Recognition of marmoset 14 kDa phosphohistidine phosphatase by a helical minibinder

Target, the 14 kDa phosphohistidine phosphatase of Callithrix jacchus: MAAAGLAHIPDVDIDSDGVFKYVLIRIHSAPRSGAPAAESKEIVRGYKWAEYHADIYDKVSGDMQKQGCDCECLGGGRISHQSQDKKIHVYGYSMAYGPAQHSISTEKIKAKYPDYEVTWANDGY

Starting binder, 89 residues: SDEERLREIIERAEDMTLEEFQAEFVEFLKDTKNLDLQAAFYKALADVYFERNPDYDSSSYQEFMATILEQIKAAGIDPEAFKRLIRRD

Predicted complex (target, then binder):
Amino acid sequence: MAAAGLAHIPDVDIDSDGVFKYVLIRIHSAPRSGAPAAESKEIVRGYKWAEYHADIYDKVSGDMQKQGCDCECLGGGRISHQSQDKKIHVYGYSMAYGPAQHSISTEKIKAKYPDYEVTWANDGY
Amino acid sequence: SDEERLREIIERAEDMTLEEFQAEFVEFLKDTKNLDLQAAFYKALADVYFERNPDYDSSSYQEFMATILEQIKAAGIDPEAFKRLIRRD
């Protein structure tokens, strides 16, 4: 198992079909009593239920905190997920957190959806 | 009306520096308390920021927000009100 169990946390969890808000989150395993350096990774989370980007971040960071992990929001945007066409487009920004580096998000999404066309753009909202 | 004022400012945005547009936003916050119009103005300001800074990253956006927050504080506006405004996205 990776340090502090980060491997069990999915890199990507996004809803299917539709346009919804997403955030890019860096998670840190918390060092035990100041012992070995924490490891980190970035995760992609996007959900139709979220009215605001902060709703996603608050929910996910709360869940991570219960597992002893710290989080920081690296920005957000929107995802258009069209499963019938096998297309995902990542774009836009969060007014609260700024734009995510969509190239990072896209790389992770491609790993989960290897037969999809996954694209990104900085513009849009 | 406040709606007309906002529309006129946005129509002039292409003739303004980003700093000038930020100053208009802060003056708008002082003059109007309509939360929806304030949010619409901030959205327009953020759109202009990203249009002019296409090589964005989170760090440069946080610096941009920090400059606005400093102007808000200097104008005597409650910074927590601004923070609540931008979380409505």

The site centred on a target loop running from Tyr93 to Pro99, which offered both nonpolar side chains and exposed backbone. The binder met it with helices 3, 4 and 5, while its C-terminal end reached toward target Lys21, His53 and Asp58. Every structure and effect on binding described here was computed, not measured. Each candidate was compared with the baseline, the best design up to that point, and all substitutions were in the binder.

1. The first candidate changed Arg87 to Tyr and Asp89 to Thr. Arg87, in helix 5, had formed a salt bridge with target Asp58, and the terminal Asp89 had hydrogen-bonded to target Lys21, His53, Ser94, Met95 and Ala96. The candidate scored below the baseline and was dropped. No reliable pose emerged, although losing the charge pair was a plausible cost.

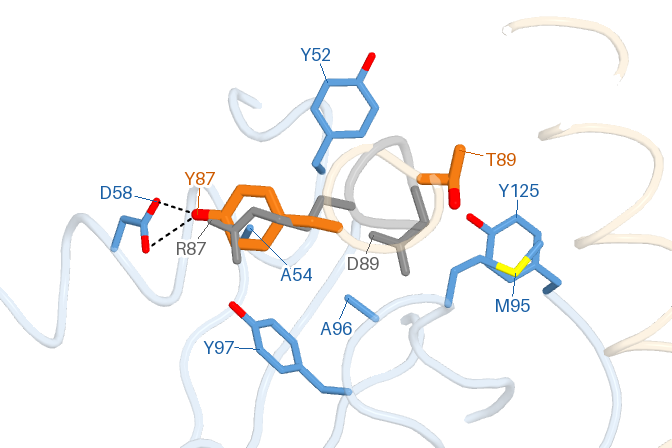
Arg87 to Tyr and Asp89 to Thr near target Asp58 and Met95, with old side chains gray, new ones orange and target residues blue. Only one of the repeated predictions is pictured each time, with dashes for its possible hydrogen bonds; some don't hold up in repeat predictions, and the text doesn't count them.

2. Tyr61 to Leu, Ile86 to Phe and Arg87 to Leu came together. Tyr61, in helix 4, had lain against target Met95, Tyr97, Gly98 and Pro99 and hydrogen-bonded to the Met95 backbone; Ile86 had met target Ala96, and Arg87 target Asp58. A large predicted loss ruled out the set. The complex could not be modelled confidently, but leucine could supply neither tyrosine's hydroxyl nor arginine's charge.

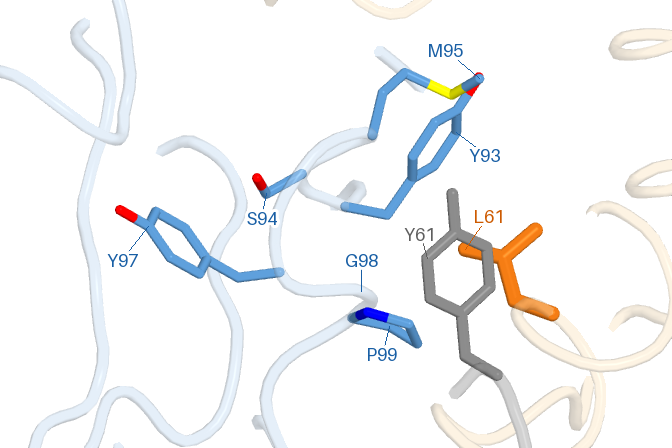
Tyr61 to Leu beside target Met95, Tyr97 and Pro99.

3. This candidate combined Lys43 to Gly, Ser58 to Ala and Asp89 to Glu. Lys43, in helix 3, had rested on target Met95 and Tyr125, Ser58 in helix 4 had grazed target Leu74, Tyr97 and Pro99, and Asp89 had held the terminal hydrogen bonds. The set was computed to be unfavorable and was discarded. Gly43 scarcely reached target Met95, and Glu89 kept only target Lys21 and Met95. Glycine may have cost both packing and helix stability.

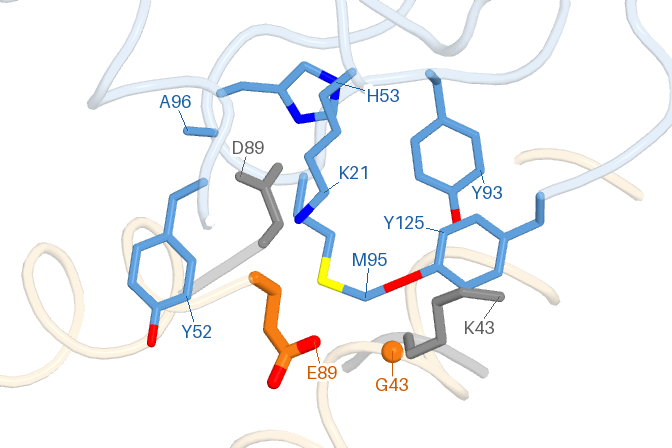
Asp89 to Glu and Lys43 to Gly with target Lys21, Met95 and Tyr125.

4. Phe50 to Tyr and Tyr56 to Phe moved a hydroxyl from a binder loop to helix 3. Phe50 had touched target Tyr93 and Pro99, and Tyr56 target Pro99 and Asn122. Predicted binding was essentially unchanged, so the baseline stood. Tyr50 hydrogen-bonded to the backbone of target Asn122 and Asp123, while Phe56 lost its hydrogen bond to Asn122, suggesting an even trade.

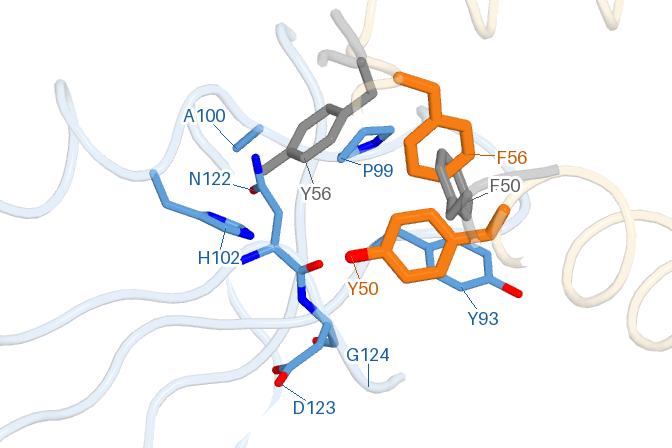
Phe50 to Tyr and Tyr56 to Phe near target Tyr93, Pro99 and Asn122.

5. Next came Asp36 to Glu, Phe50 to Leu and Asp89 to Gln. Asp36, in helix 3, had no persistent partner, Phe50 lay on target Tyr93 and Pro99, and Asp89 made its polar network. The candidate scored far above the baseline and replaced it. Leu50 kept both partners, while Gln89 touched target Met95 and bonded through its backbone to target Lys21 and Tyr125. Binder Gln62 gained a hydrogen bond to the target Tyr97 backbone, and binder Arg87 reached target Ala54. A smaller residue at 50 or a neutral one at 89 may have let the binder settle better, but neither was tested alone.

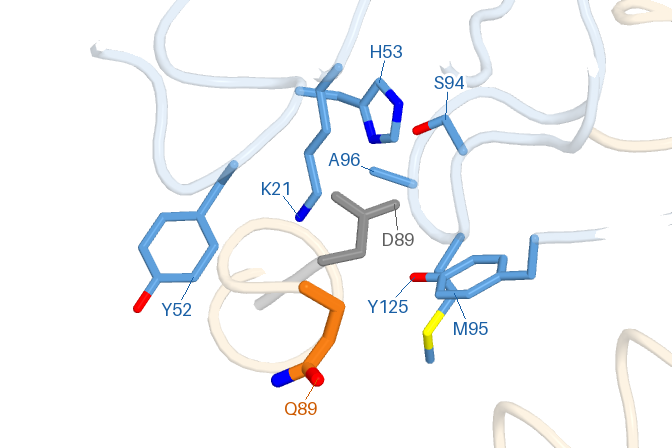
Asp89 to Gln among target Lys21, His53, Met95 and Tyr125.

6. Helix 4 received Phe64 to Trp and Met65 to Tyr. Phe64 had made no lasting target contact, and Met65 had brushed target Met95 and Ala96. The pair was predicted to strengthen binding and was carried forward. Trp64 stayed off the target and Tyr65 only skimmed Ala96. Elsewhere, binder Lys43 met target Tyr93, binder Gln62 leaned on target Tyr97, and binder Ser58 bonded to the target Gly75 backbone, so the benefit was probably indirect.

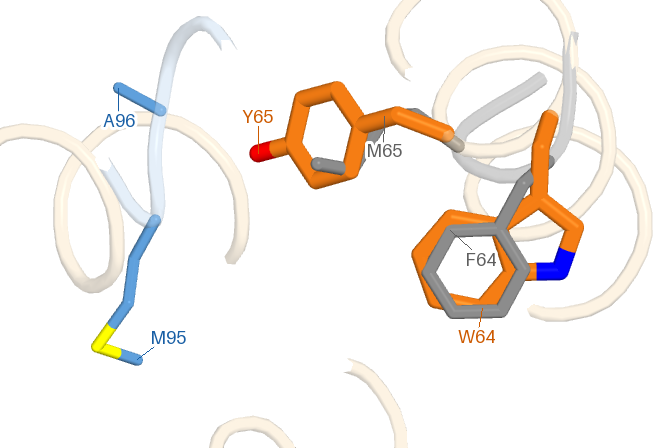
Met65 to Tyr and Phe64 to Trp with target Met95 and Ala96.

7. Asp57 to Glu, Ser58 to Lys and Tyr61 to Lys altered the start of helix 4 and the preceding loop. Asp57 had grazed target Pro99, Ser58 had touched target Leu74 and bonded to the backbone of Gly75, Tyr97 and Pro99, and Tyr61 had covered the central loop. The predicted loss was large, and nothing was kept. The pose was uncertain; long, charged lysines presumably suited this close-fitting, uncharged surface poorly.

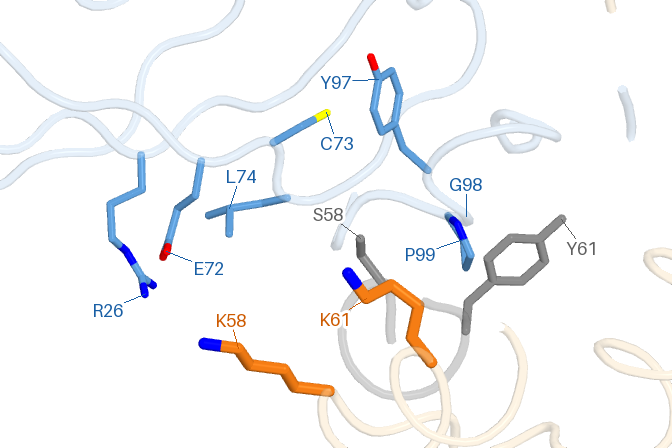
Tyr61 to Lys and Ser58 to Lys, laid onto the earlier pose, near target Leu74, Tyr97 and Pro99.

8. Tyr61 to Thr was paired with Arg87 to Asn. Tyr61 had spanned the central loop, and Arg87 now engaged target Ala54, Asp58 and Tyr97. Scoring far below the baseline, the pair was set aside. No dependable structure resulted, but both replacements were probably too short to reach the former partners.

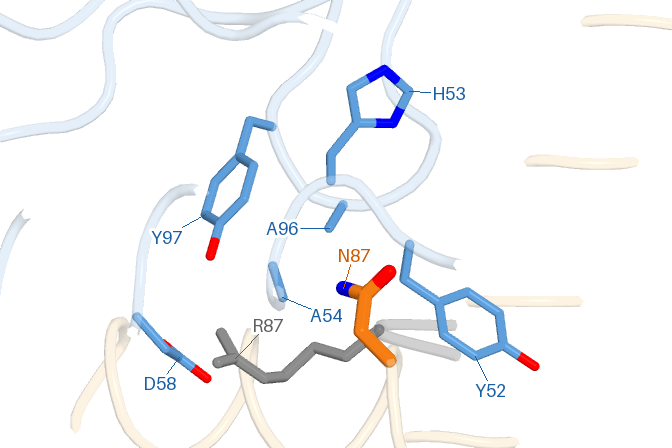
Arg87 to Asn facing target Ala54, Asp58 and Tyr97.

9. Ala39 to Val in helix 3, Asp57 to Thr and Tyr65 to Leu changed residues that had lightly touched target Met95, Pro99 and Ala96, respectively. The set was predicted to weaken binding and was not retained. Val39 pressed on target Met95 and binder Tyr42 bonded to its backbone, but binder Ile86 lost contact with it; Thr57 and Leu65 remained peripheral. These mixed changes did not clearly explain the result.

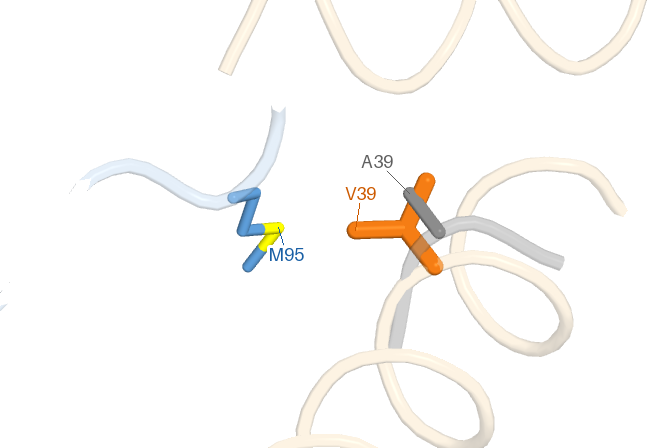
Ala39 to Val beside target Met95.

10. In helix 3, Tyr42 to Leu and Asp47 to Lys replaced a contact with target Met95 and a hydrogen-bond partner of target Tyr93. The pair was computed to be strongly unfavorable and was dropped. Neither new residue held a target contact, and binder Lys43 and Ala46 also left Tyr93. Lysine's side chain cannot accept a hydrogen bond, which may have helped loosen the helix from that tyrosine.

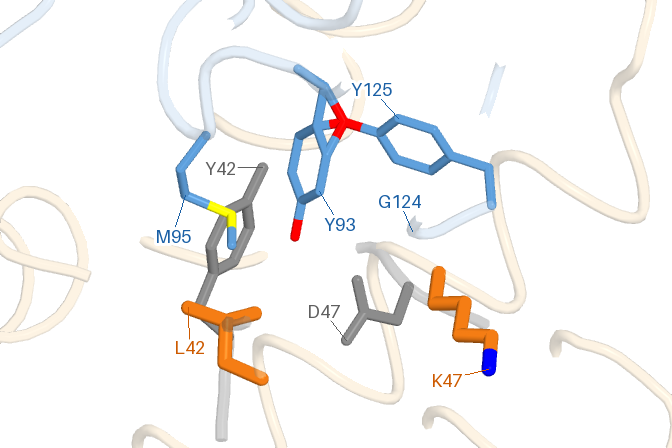
Asp47 to Lys and Tyr42 to Leu opposite target Tyr93 and Met95.

11. This candidate carried Lys43 to Phe, Ala46 to Leu and Ser58 to Leu. Lys43 had touched target Tyr93, Met95 and Tyr125, Ala46 had met Tyr93, and Ser58 had bonded to target backbone. It scored far below the baseline, which stood. Phe43 and Leu46 both contacted target Tyr93 and Met95, but Leu58 kept only target Leu74, and binder Tyr61 and Gln62 lost hydrogen bonds to the central loop. The added bulk likely displaced helix 4.

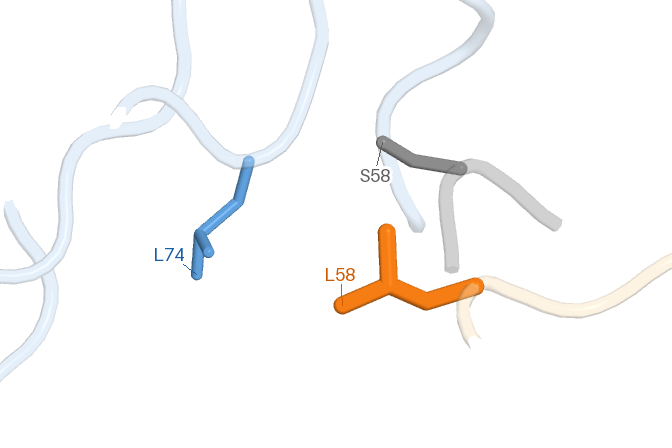
Ser58 to Leu beside target Leu74, with the old binder laid onto the new pose.

12. Lys43 to Arg accompanied Arg88 to Gln and Gln89 to Glu. Lys43 had lain among target Tyr93, Met95 and Tyr125; in the tail, Arg88 had rested on target Tyr52, and Gln89 had met target Lys21 and Met95. A large predicted loss left the baseline in place. Without a trustworthy pose the cause was unclear, though the tail's shift toward negative charge was one possibility.

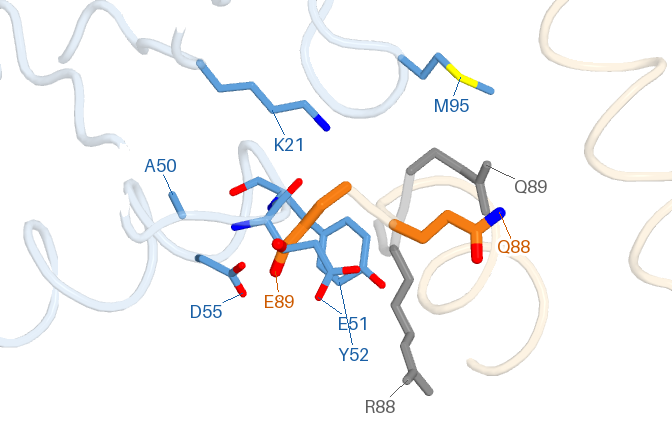
Gln89 to Glu and Arg88 to Gln, laid onto the earlier pose, near target Lys21, Glu51, Tyr52 and Asp55.

13. Gln62 to Tyr was joined by Arg88 to Lys and Gln89 to Met. Gln62, in helix 4, had hydrogen-bonded to the backbone of target Cys73 and Tyr97, and the tail residues had touched target Tyr52, Lys21 and Met95. The set was predicted to weaken binding greatly and was discarded. Its placement was unresolved, but a rigid ring might not reproduce the bridge made by glutamine's amide.

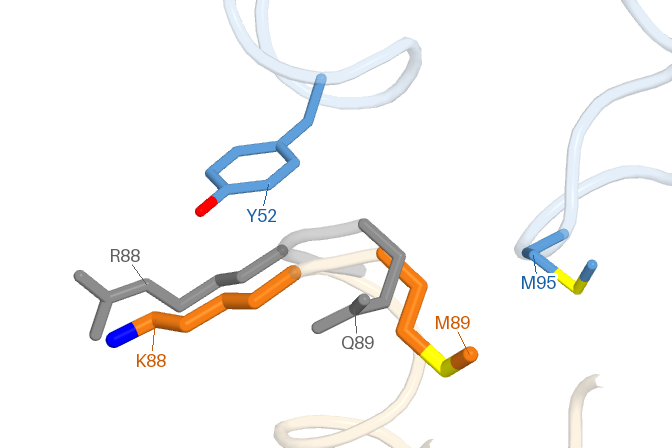
Gln89 to Met and Arg88 to Lys with target Tyr52 and Met95.

14. Ala46 to Gly and Ile86 to Val each removed one carbon, from residues touching target Tyr93 and Met95, respectively. The pair scored below the baseline and was not kept. Val86 contacted target Met95 and Ala96, whereas Gly46 hardly reached Tyr93. The missing methyl group, or glycine's flexibility within a helix, seemed the likelier cost.

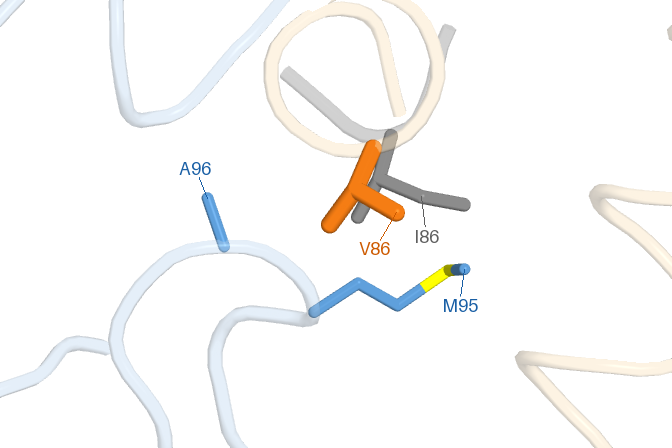
Ile86 to Val near target Met95 and Ala96.

15. Tyr42 to Leu, Asp47 to Glu and Arg88 to Tyr changed the partners of target Met95, Tyr93 and Tyr52, respectively. The result was a predicted loss, and the baseline remained. Each replacement touched the same partner, but Glu47 made no hydrogen bond to Tyr93. Binder Tyr65 gained a bond to the target Met95 backbone, while binder Lys43, Ile86 and Arg87 shed contacts. Aspartate's length may have mattered as well as its charge, though Leu42 could also have contributed.

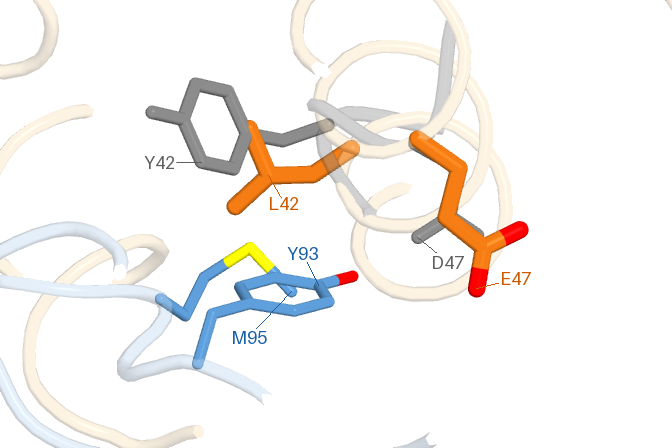
Tyr42 to Leu and Asp47 to Glu beside target Tyr93 and Met95.

16. Lys43 to Leu was combined with Ser58 to Trp. The lysine had contacted target Tyr93, Met95 and Tyr125, and the serine had nestled against target Leu74 and nearby backbone. Computed to be highly unfavorable, the pair was dropped. No confident model emerged, but an indole was probably too large for the serine's niche.

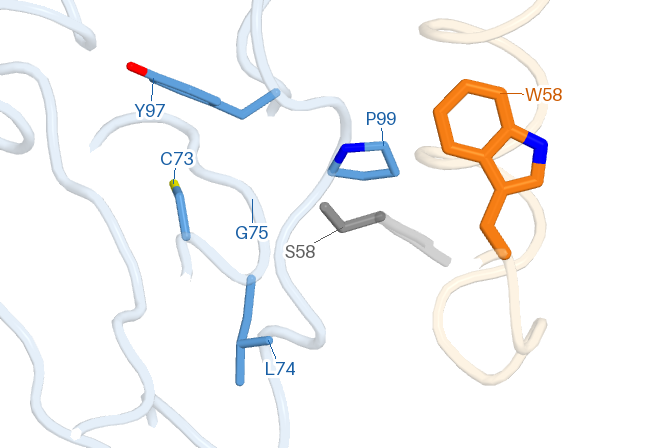
Ser58 to Trp, laid onto the earlier pose, among target Leu74, Gly75, Tyr97 and Pro99.

17. Tyr42 to Phe came with Gln71 to Leu. Tyr42 had leaned on target Met95, while Gln71, in helix 4, had no regular target partner. The pair gave a predicted gain and became the baseline. Phe42 kept its contact and Leu71 made none. Binder Ile86 added target Ala96, and binder Ser58 bonded to the backbone of target Leu74 instead of Gly75 and Tyr97. The hydroxyl at 42 appeared dispensable, but the contacts did not reveal which substitution helped.

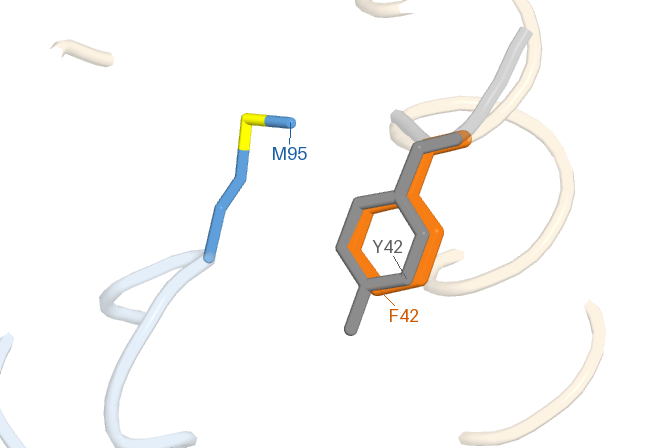
Tyr42 to Phe against target Met95.

Candidate 17 was the best overall, scoring far above the start with a confidently predicted interface. It carried Asp36 to Glu, Tyr42 to Phe, Phe50 to Leu, Phe64 to Trp, Met65 to Tyr, Gln71 to Leu and Asp89 to Gln.

Final sequence: SDEERLREIIERAEDMTLEEFQAEFVEFLKDTKNLELQAAFFKALADVYLERNPDYDSSSYQEWYATILELIKAAGIDPEAFKRLIRRQ

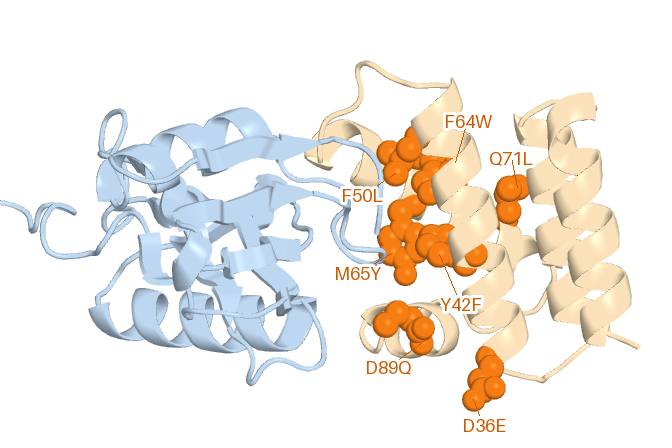
The final complex, with the target pale blue, the binder pale orange and side chains that differ from the start as orange spheres.

Because substitutions always came in groups, the preferences at single positions remained inferences. The predictions favored a binder that surrounded target Met95 and Tyr93 with an aromatic ring at 42, lysine's long chain at 43, alanine at 46, a short hydrogen-bond acceptor at 47, leucine at 50 and isoleucine at 86. Along the target's exposed backbone, they favored a small polar residue at 58, tyrosine at 61 and glutamine at 62. Near the C terminus, they favored Arg87 paired with target Asp58, Arg88 on target Tyr52 and a neutral Gln89. Large aromatics at 64 and 65 accompanied a predicted gain despite little direct contact. The changes to avoid, by the same predictions, were bulk at 58, glycine at 43 or 46, a more acidic tail, and replacement of binder Asp47, Tyr61 or Arg87.